# Reading the interface of a phosphatase minibinder

Our target was a phosphotyrosine protein phosphatase I domain-containing protein from Chloroflexota, and the sequence used may represent just one domain. The site was built mostly from loops, with a mixture of aromatic, aliphatic and charged side chains.

The target sequence: MPSVLFVCTGNLHRSPMAEYFFKDKIGQNPAWQIASAGTYTRNGLPTTPEVITVMNQYGINARNHRSQEINRILLENYNLILCLASNHKEALQAEFPDLAERIFLLSEMGGKTVDVEDPIGGPMLEFQAAAREINEYLTTGFERIVELAG

The starting minibinder, 92 residues long: MSSEEKREAGKALARFMFEEIKKGKTKEEVIDVFFRLFFKVNKMINNGADLDVIEYGLKKFKELLEKNFVPGKEFQKKEIDELLKKIERKRQ

In silico complex, binder last:
Amino acid sequence: MPSVLFVCTGNLHRSPMAEYFFKDKIGQNPAWQIASAGTYTRNGLPTTPEVITVMNQYGINARNHRSQEINRILLENYNLILCLASNHKEALQAEFPDLAERIFLLSEMGGKTVDVEDPIGGPMLEFQAAAREINEYLTTGFERIVELAG
Amino acid sequence: MSSEEKREAGKALARFMFEEIKKGKTKEEVIDVFFRLFFKVNKMINNGADLDVIEYGLKKFKELLEKNFVPGKEFQKKEIDELLKKIERKRQ
């Protein structure tokens, strides 16, 4: 079963955008397991109004997102783990070295090594920029993501 | 502001941040407090606050985290490093 987990810190902004963009690209495909999680967060938090607004501009409804904190059991359920920034990747690889070969930076899927900055506290323009950047990495890296996810 | 005044303001910021963190009685409360502080600092940076003051304060806050027990402090330190990188980008 193909599976991918998107990871950032809070699981409120960047990784929910990535999750929902990728769900949209895959379509209604019940064979896929797609989720997101945070390295330092609470379970059950909704995404923010800014993310809901930005995702609506792409025709995507992220209202039902609920945050979850990573743990070993969660990580083991996904063939591919995609981090929005290098600090996430480094933290996961250090804590779970036996899973390191599943863990990549999102931008690496398209041949880059750049972080997606957290738009928290910024204007709507920064949320729009983050969404555009994430969507571009998912587009350019799509074939590699599908291959590694499963 | 003089260099001394910036250092004192930065120390005050660091003390404020750490005193707020200490109010959290559970891991979940500490996480909530940290994200509120993270949001406020991001707004200060975006709204033209003195970057030398913020940078000094963030470095001092990291020192307080290192010296004390704080649930998840390693993740907090990494997020503070991201703010320091943001400050550096703003200076260029």

Binder helix 2 ran from the target loop bearing Tyr40 and Arg42 to the loop bearing Ile120 and Gly121. Binder helix 4 also met target Tyr40, then passed Thr9, Asn87 and Glu117.

All structures here were computer models, and all outcomes were predictions drawn from them, with nothing measured. Each step was made on the best design so far and compared with it, and its substitutions were carried forward only if it ranked better.

## 1. Positions 28 and 34

We began on binder helix 2 with Glu28 to Gln and Phe34 to Val, and the design ranked far worse. Glu28 had rested against target Arg42, and Phe34 against target Tyr40. The variant could not be placed reliably, so its new contacts were unknown. Losing a negative charge beside arginine could have hurt, as could losing a broad ring beside tyrosine.

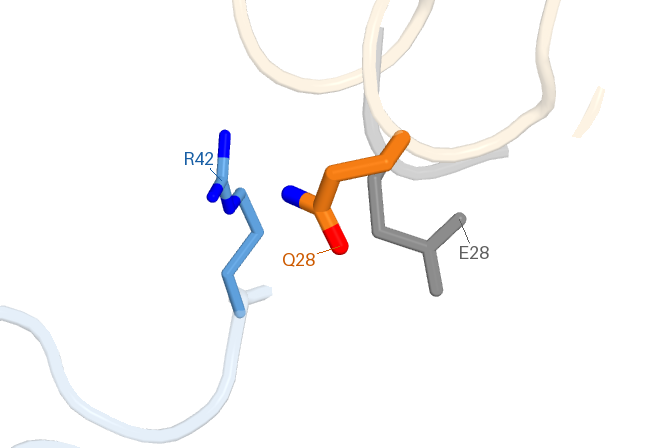
Binder Glu28 to Gln is overlaid on the earlier pose near target Arg42, with the old side chain gray, the new one orange and the target blue. Each close-up shows one of several predicted models, with close polar atoms joined by dashes; the text follows the consensus of the predictions, so the two can differ.

## 2. Position 32

Binder Asp32 to Asn, also on helix 2, brought a large predicted loss. Aspartate had lain against target Arg42 and formed a salt bridge with it, while the variant gave no dependable pose. Asparagine has nearly the same shape, so the missing charge was the likely cause.

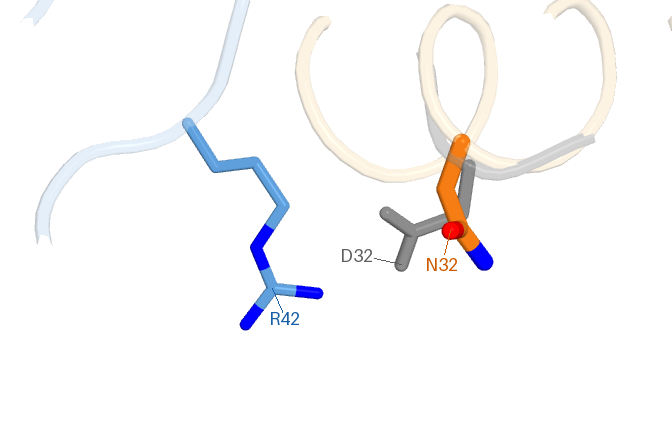
Binder Asp32 to Asn is overlaid on the earlier pose beside target Arg42.

## 3. Position 78

On binder helix 4, Lys78 to Phe was predicted to be tolerated, ranking about the same. Lysine had touched target Asn87 and Ala91, whereas the ring touched Glu90 and Ala91. Elsewhere, binder Lys85 gained a hydrogen bond to target Ser86, and binder Asn46 lost one to the backbone of target Gly121. It looked like an even trade, and lysine stayed.

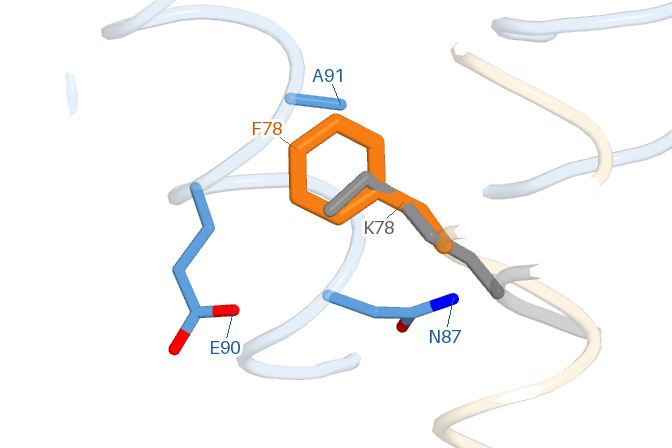
Binder Lys78 to Phe appears with target Asn87, Glu90 and Ala91.

## 4. Positions 79 and 82

With Glu79 to Asn and Glu82 to Met on binder helix 4, computed binding went down sharply. The two glutamates had sat near target Asp118 and Asp115, respectively, so you might have expected neutral residues to help. But Glu79 had also hydrogen-bonded to target Thr9 and Asn87. Perhaps the shorter asparagine could not reach them, although there was no trustworthy pose to check, and methionine may have contributed.

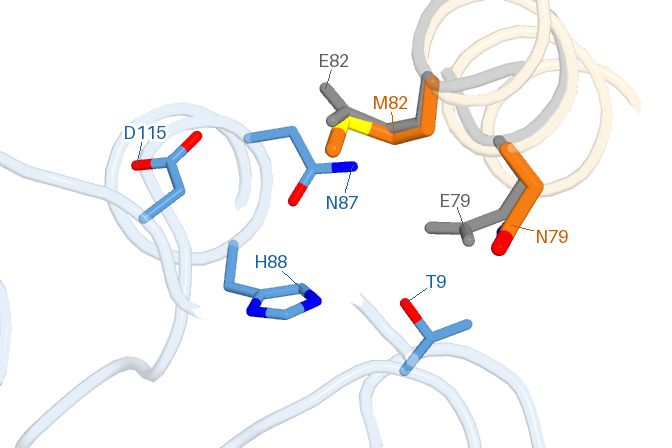
Binder Glu79 to Asn and Glu82 to Met are overlaid on the earlier pose near target Thr9, Asn87, His88 and Asp115.

## 5. Position 31

Ile31 to Leu, on binder helix 2, made predicted binding much weaker. Isoleucine had nestled against target Tyr40 and Thr41, and the variant's placement was uncertain. These side chains are equal in size and both hydrophobic, but they branch at different carbons, which suggested that exact shape mattered here.

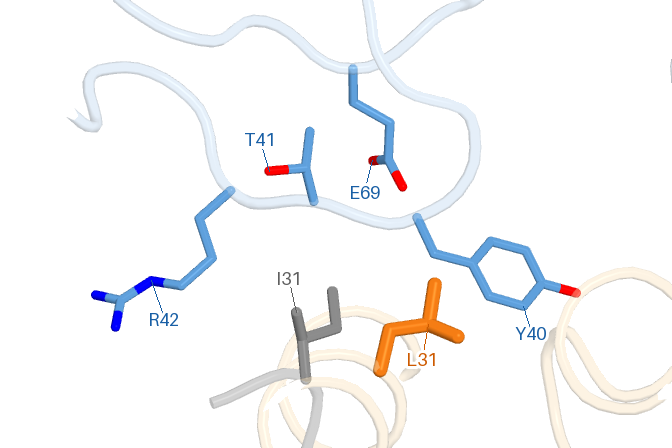
Binder Ile31 to Leu is shown among target Tyr40, Thr41, Arg42 and Glu69.

## 6. Positions 76 and 79

Next came Gln76 to Glu and Glu79 to Arg on binder helix 4, a pair predicted to be severely damaging. Gln76 had hydrogen-bonded to target Tyr40, and Glu79 to target Thr9 and Asn87. No convincing complex emerged. One substitution removed a hydrogen-bond donor and added charge, the other replaced an acceptor with a long, positive donor, and either could have upset those bonds.

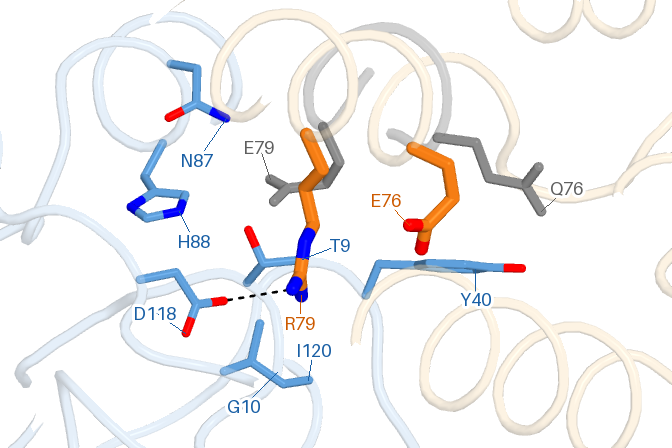
Binder Gln76 to Glu and Glu79 to Arg appear with target residues including Thr9, Tyr40, Asn87 and Asp118.

## 7. Positions 43 and 71

Lys43 to Ala on binder helix 2, together with Pro71 to Met in a binder loop, ranked better. Lysine had leaned on target Gly121, and the proline backbone had hydrogen-bonded to target Tyr40. Their replacements only grazed those partners. Meanwhile, binder Phe35 shifted from target Thr9 to the more hydrophobic Leu12, and binder Lys78 eased away from target Asn87. The contacts did not readily explain the gain. Both substitutions were kept.

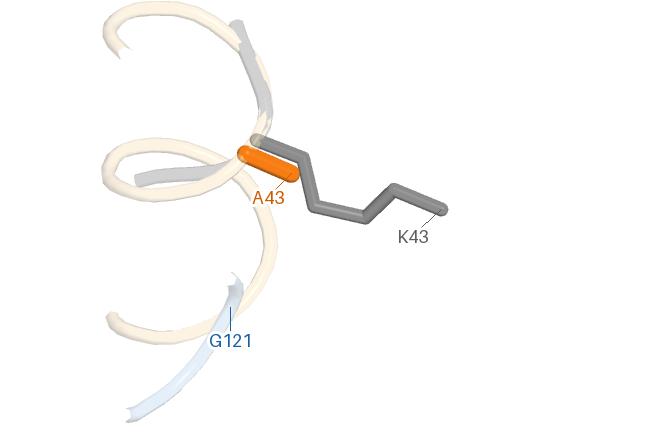
Binder Lys43 to Ala is drawn beside target Gly121.

## 8. Positions 34 and 78

Combining Phe34 to Met on binder helix 2 with Lys78 to Asn on helix 4 gave a predicted loss. Methionine still met target Tyr40, and asparagine settled against target Asn87. Despite some new contacts elsewhere, binder Phe38 left target Ile120, and binder Asn46 and Gln76 lost their hydrogen bonds to target Gly121 and Tyr40. Those losses may have outweighed the additions, though neither substitution could be singled out.

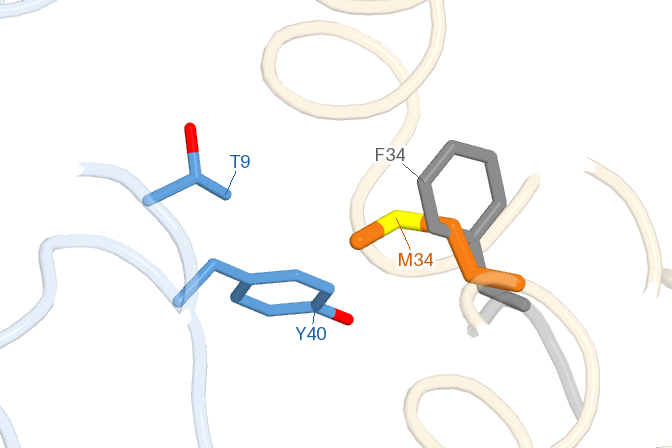
Binder Phe34 to Met appears with target Thr9 and Tyr40.

## 9. Positions 79 and 89

Glu79 to Leu and Arg89 to Ala, both on binder helix 4, ranked far worse. Leucine could not reproduce the hydrogen bonds to target Thr9 and Asn87, nor alanine the salt bridge to target Glu117, and the pose was unresolved. As in steps 4 and 6, suspicion fell on Glu79, but each time another substitution had accompanied it.

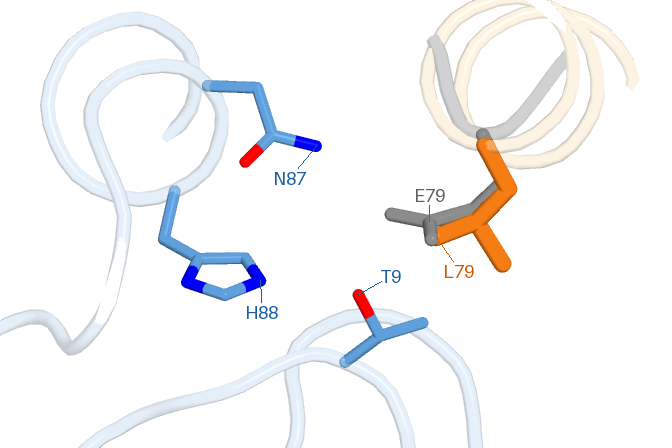
Binder Glu79 to Leu is overlaid on the earlier pose near target Thr9, Asn87 and His88.

## 10. Positions 39 and 46

With Phe39 to Lys and Asn46 to Tyr on binder helix 2, computed binding went up. Phenylalanine had covered target Ile120 and Gly121, while lysine kept only Ile120. Asparagine had offered a hydrogen bond to the backbone of target Gly121. Tyrosine instead lay along target Gly121, Gly122, Pro123 and Glu126, and hydrogen-bonded to that glutamate.

Glycines leave the backbone exposed, and proline makes a good surface for a ring, so this wider reach plausibly helped, although the step did not isolate it. Both substitutions were carried forward.

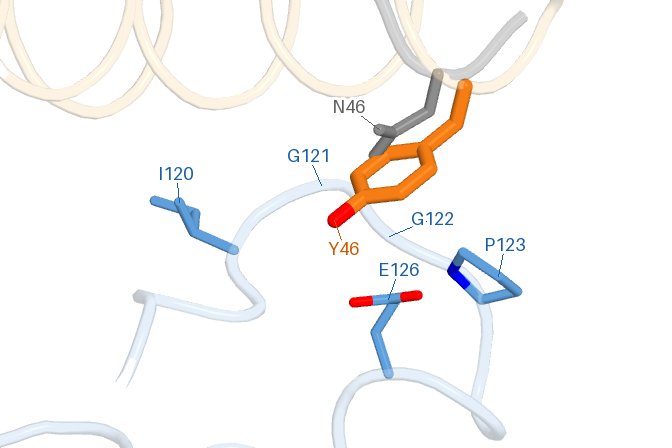
Binder Asn46 to Tyr is shown with target Ile120, Gly121, Gly122, Pro123 and Glu126.

## 11. Positions 30 and 32

Val30 to Ile and Asp32 to Glu, on binder helix 2, left predicted binding about level and were not kept. Either residue at position 30 merely brushed target Tyr40. Glutamate lost the close packing against target Arg42 but preserved the salt bridge. Set beside step 2, this suggested that charge mattered more than length at position 32.

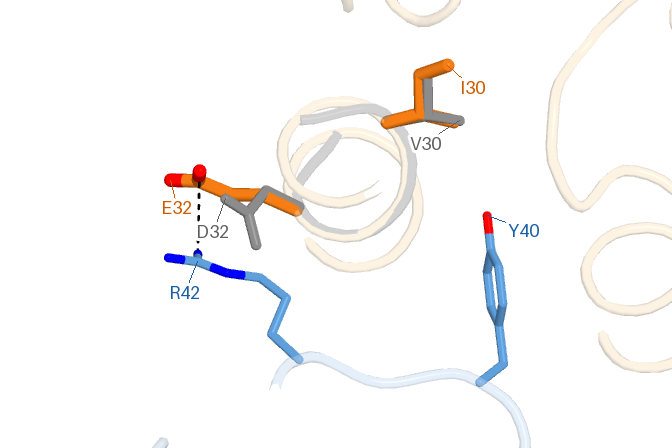
Binder Val30 to Ile and Asp32 to Glu appear with target Tyr40 and Arg42.

## 12. Position 46

Binder Tyr46 to Asp, on helix 2, was predicted to be highly damaging. The ring had stretched across the target loop from Gly121 to Pro123, and without it no reliable arrangement was found. Aspartate offered much less surface, and its charge may also have been repelled by target Glu126.

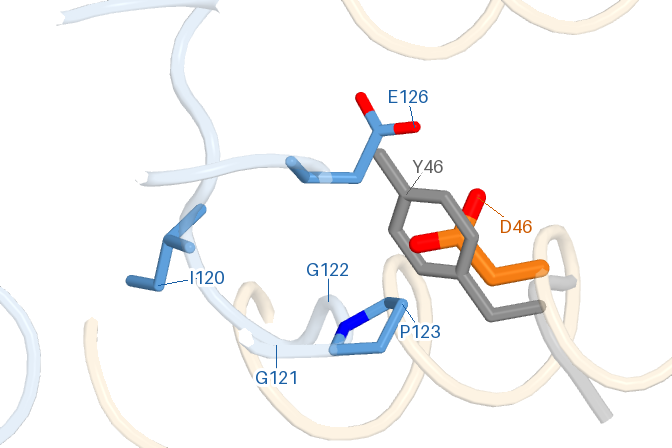
Binder Tyr46 to Asp is overlaid on the earlier pose near target Ile120 through Pro123 and Glu126.

## 13. Position 34

Phe34 to Tyr, on binder helix 2, produced a predicted gain and was kept. Both rings rested on target Tyr40, and the added hydroxyl showed no hydrogen bond to the target. What changed was the surrounding packing. Binder Ile31 reached target Arg42, binder Phe35 exchanged target Thr9 and Tyr40 for Leu12 and Thr41, and binder Phe38 left target Ile120. The hydroxyl may have helped indirectly, by reseating the helix.

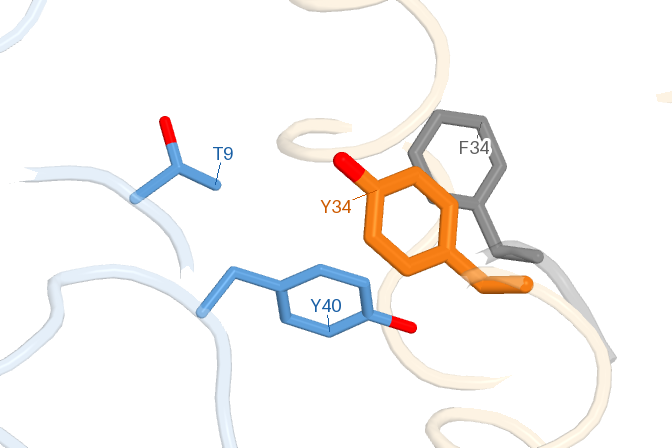
Binder Phe34 to Tyr is drawn with target Thr9 and Tyr40.

## 14. Positions 31 and 76

After Ile31 to Ala on binder helix 2 and Gln76 to Arg on helix 4, predicted binding was far weaker. Alanine retained target Tyr40 and Thr41 but no longer reached Arg42. Arginine still lay against target Tyr40, with the hydrogen bond now going to its backbone. Binder Phe35 also lost target Leu45, and binder Phe75 traded target Tyr40 for Ala91. Poorer packing around this loop, from either substitution, probably outweighed the contacts gained elsewhere.

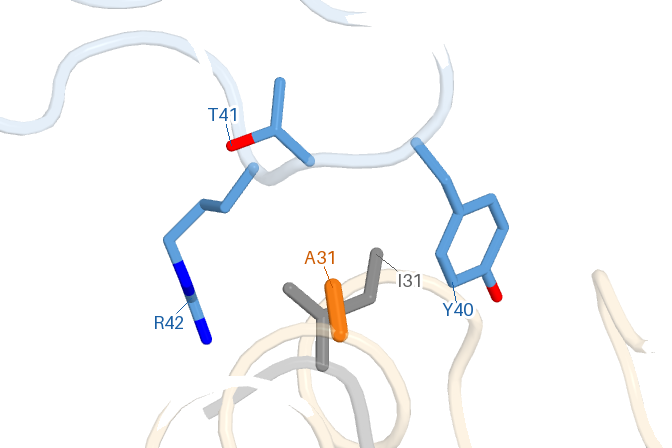
Binder Ile31 to Ala appears with target Tyr40, Thr41 and Arg42.

## 15. Positions 15 and 76

Arg15 to Glu on binder helix 1, paired with Gln76 to Met on helix 4, ranked worse. Position 15 made no consistent contact with the target before or after. Methionine gave up both the packing and the hydrogen bond that glutamine had made with target Tyr40. That was the more direct explanation, although an effect of the charge reversal could not be excluded.

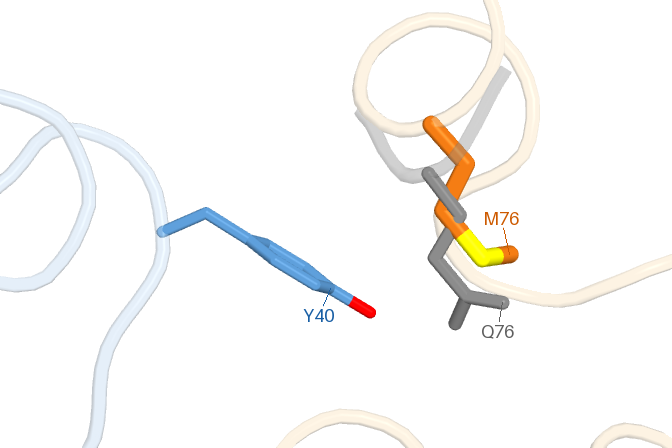
Binder Gln76 to Met is shown beside target Tyr40.

## 16. Position 46

Binder Tyr46 to Gln, on helix 2, sent computed binding steeply down. Where tyrosine had covered the target loop and bonded to Glu126, glutamine only skimmed Gly122 and Glu126. Binder Ile31 and Lys86 also lost their packing against target Arg42 and Glu117, respectively. Because glutamine is neutral, repulsion alone could not explain both losses at this position, which pointed to tyrosine's ring and reach.

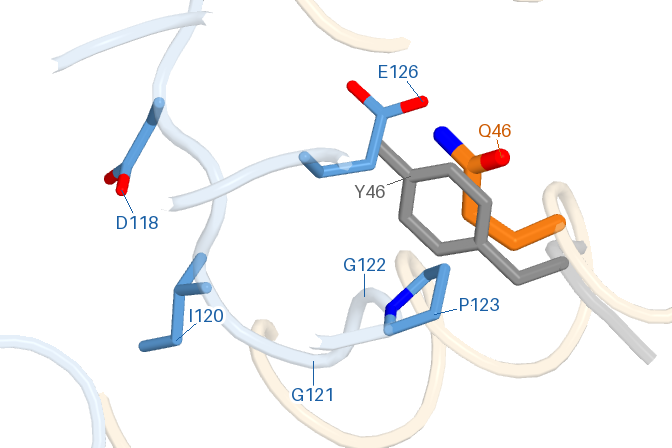
Binder Tyr46 to Gln appears with target Asp118, Ile120 through Pro123 and Glu126.

## What the predictions favored

The best design overall came from step 13 and ranked far better than the start, with a confidently modelled interface. It carried Phe34 to Tyr, Phe39 to Lys, Lys43 to Ala, Asn46 to Tyr and Pro71 to Met.

Its sequence: MSSEEKREAGKALARFMFEEIKKGKTKEEVIDVYFRLFKKVNAMIYNGADLDVIEYGLKKFKELLEKNFVMGKEFQKKEIDELLKKIERKRQ

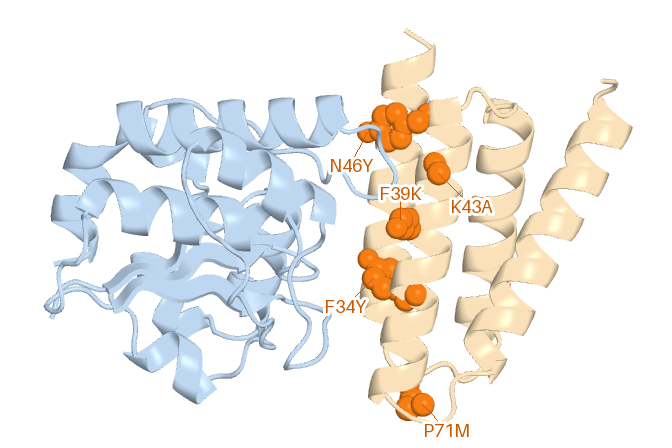
The whole final complex is shown with the target pale blue, the binder pale orange and the side chains that differ from the start as orange spheres.

So what did this target want? Around its Tyr40 and Arg42, the predictions favored a binder with isoleucine at 31, a negative charge at 32, tyrosine at 34 and a hydrogen-bonding glutamine at 76. Binder Phe35 and Phe75 supplied further hydrophobic packing, and binder Lys27 paired with target Glu69, though none of these three was varied.

Across the site, they favored tyrosine at binder position 46, with a ring to cover the target's glycines and Pro123 and a hydroxyl to reach Glu126. On helix 4, they supported keeping binder Glu79 for target Thr9 and Asn87, and binder Arg89 for target Glu117. The evidence for positions 76, 79 and 89 came only from paired substitutions.

Binder positions 30 and 78 had some room for change. The substitutions to avoid, according to the predictions, were those that neutralized 32, reshaped 31, removed the rings at 34 or 46, or disturbed the hydrogen bonds at 76 and 79, even when doing so removed a nearby like charge.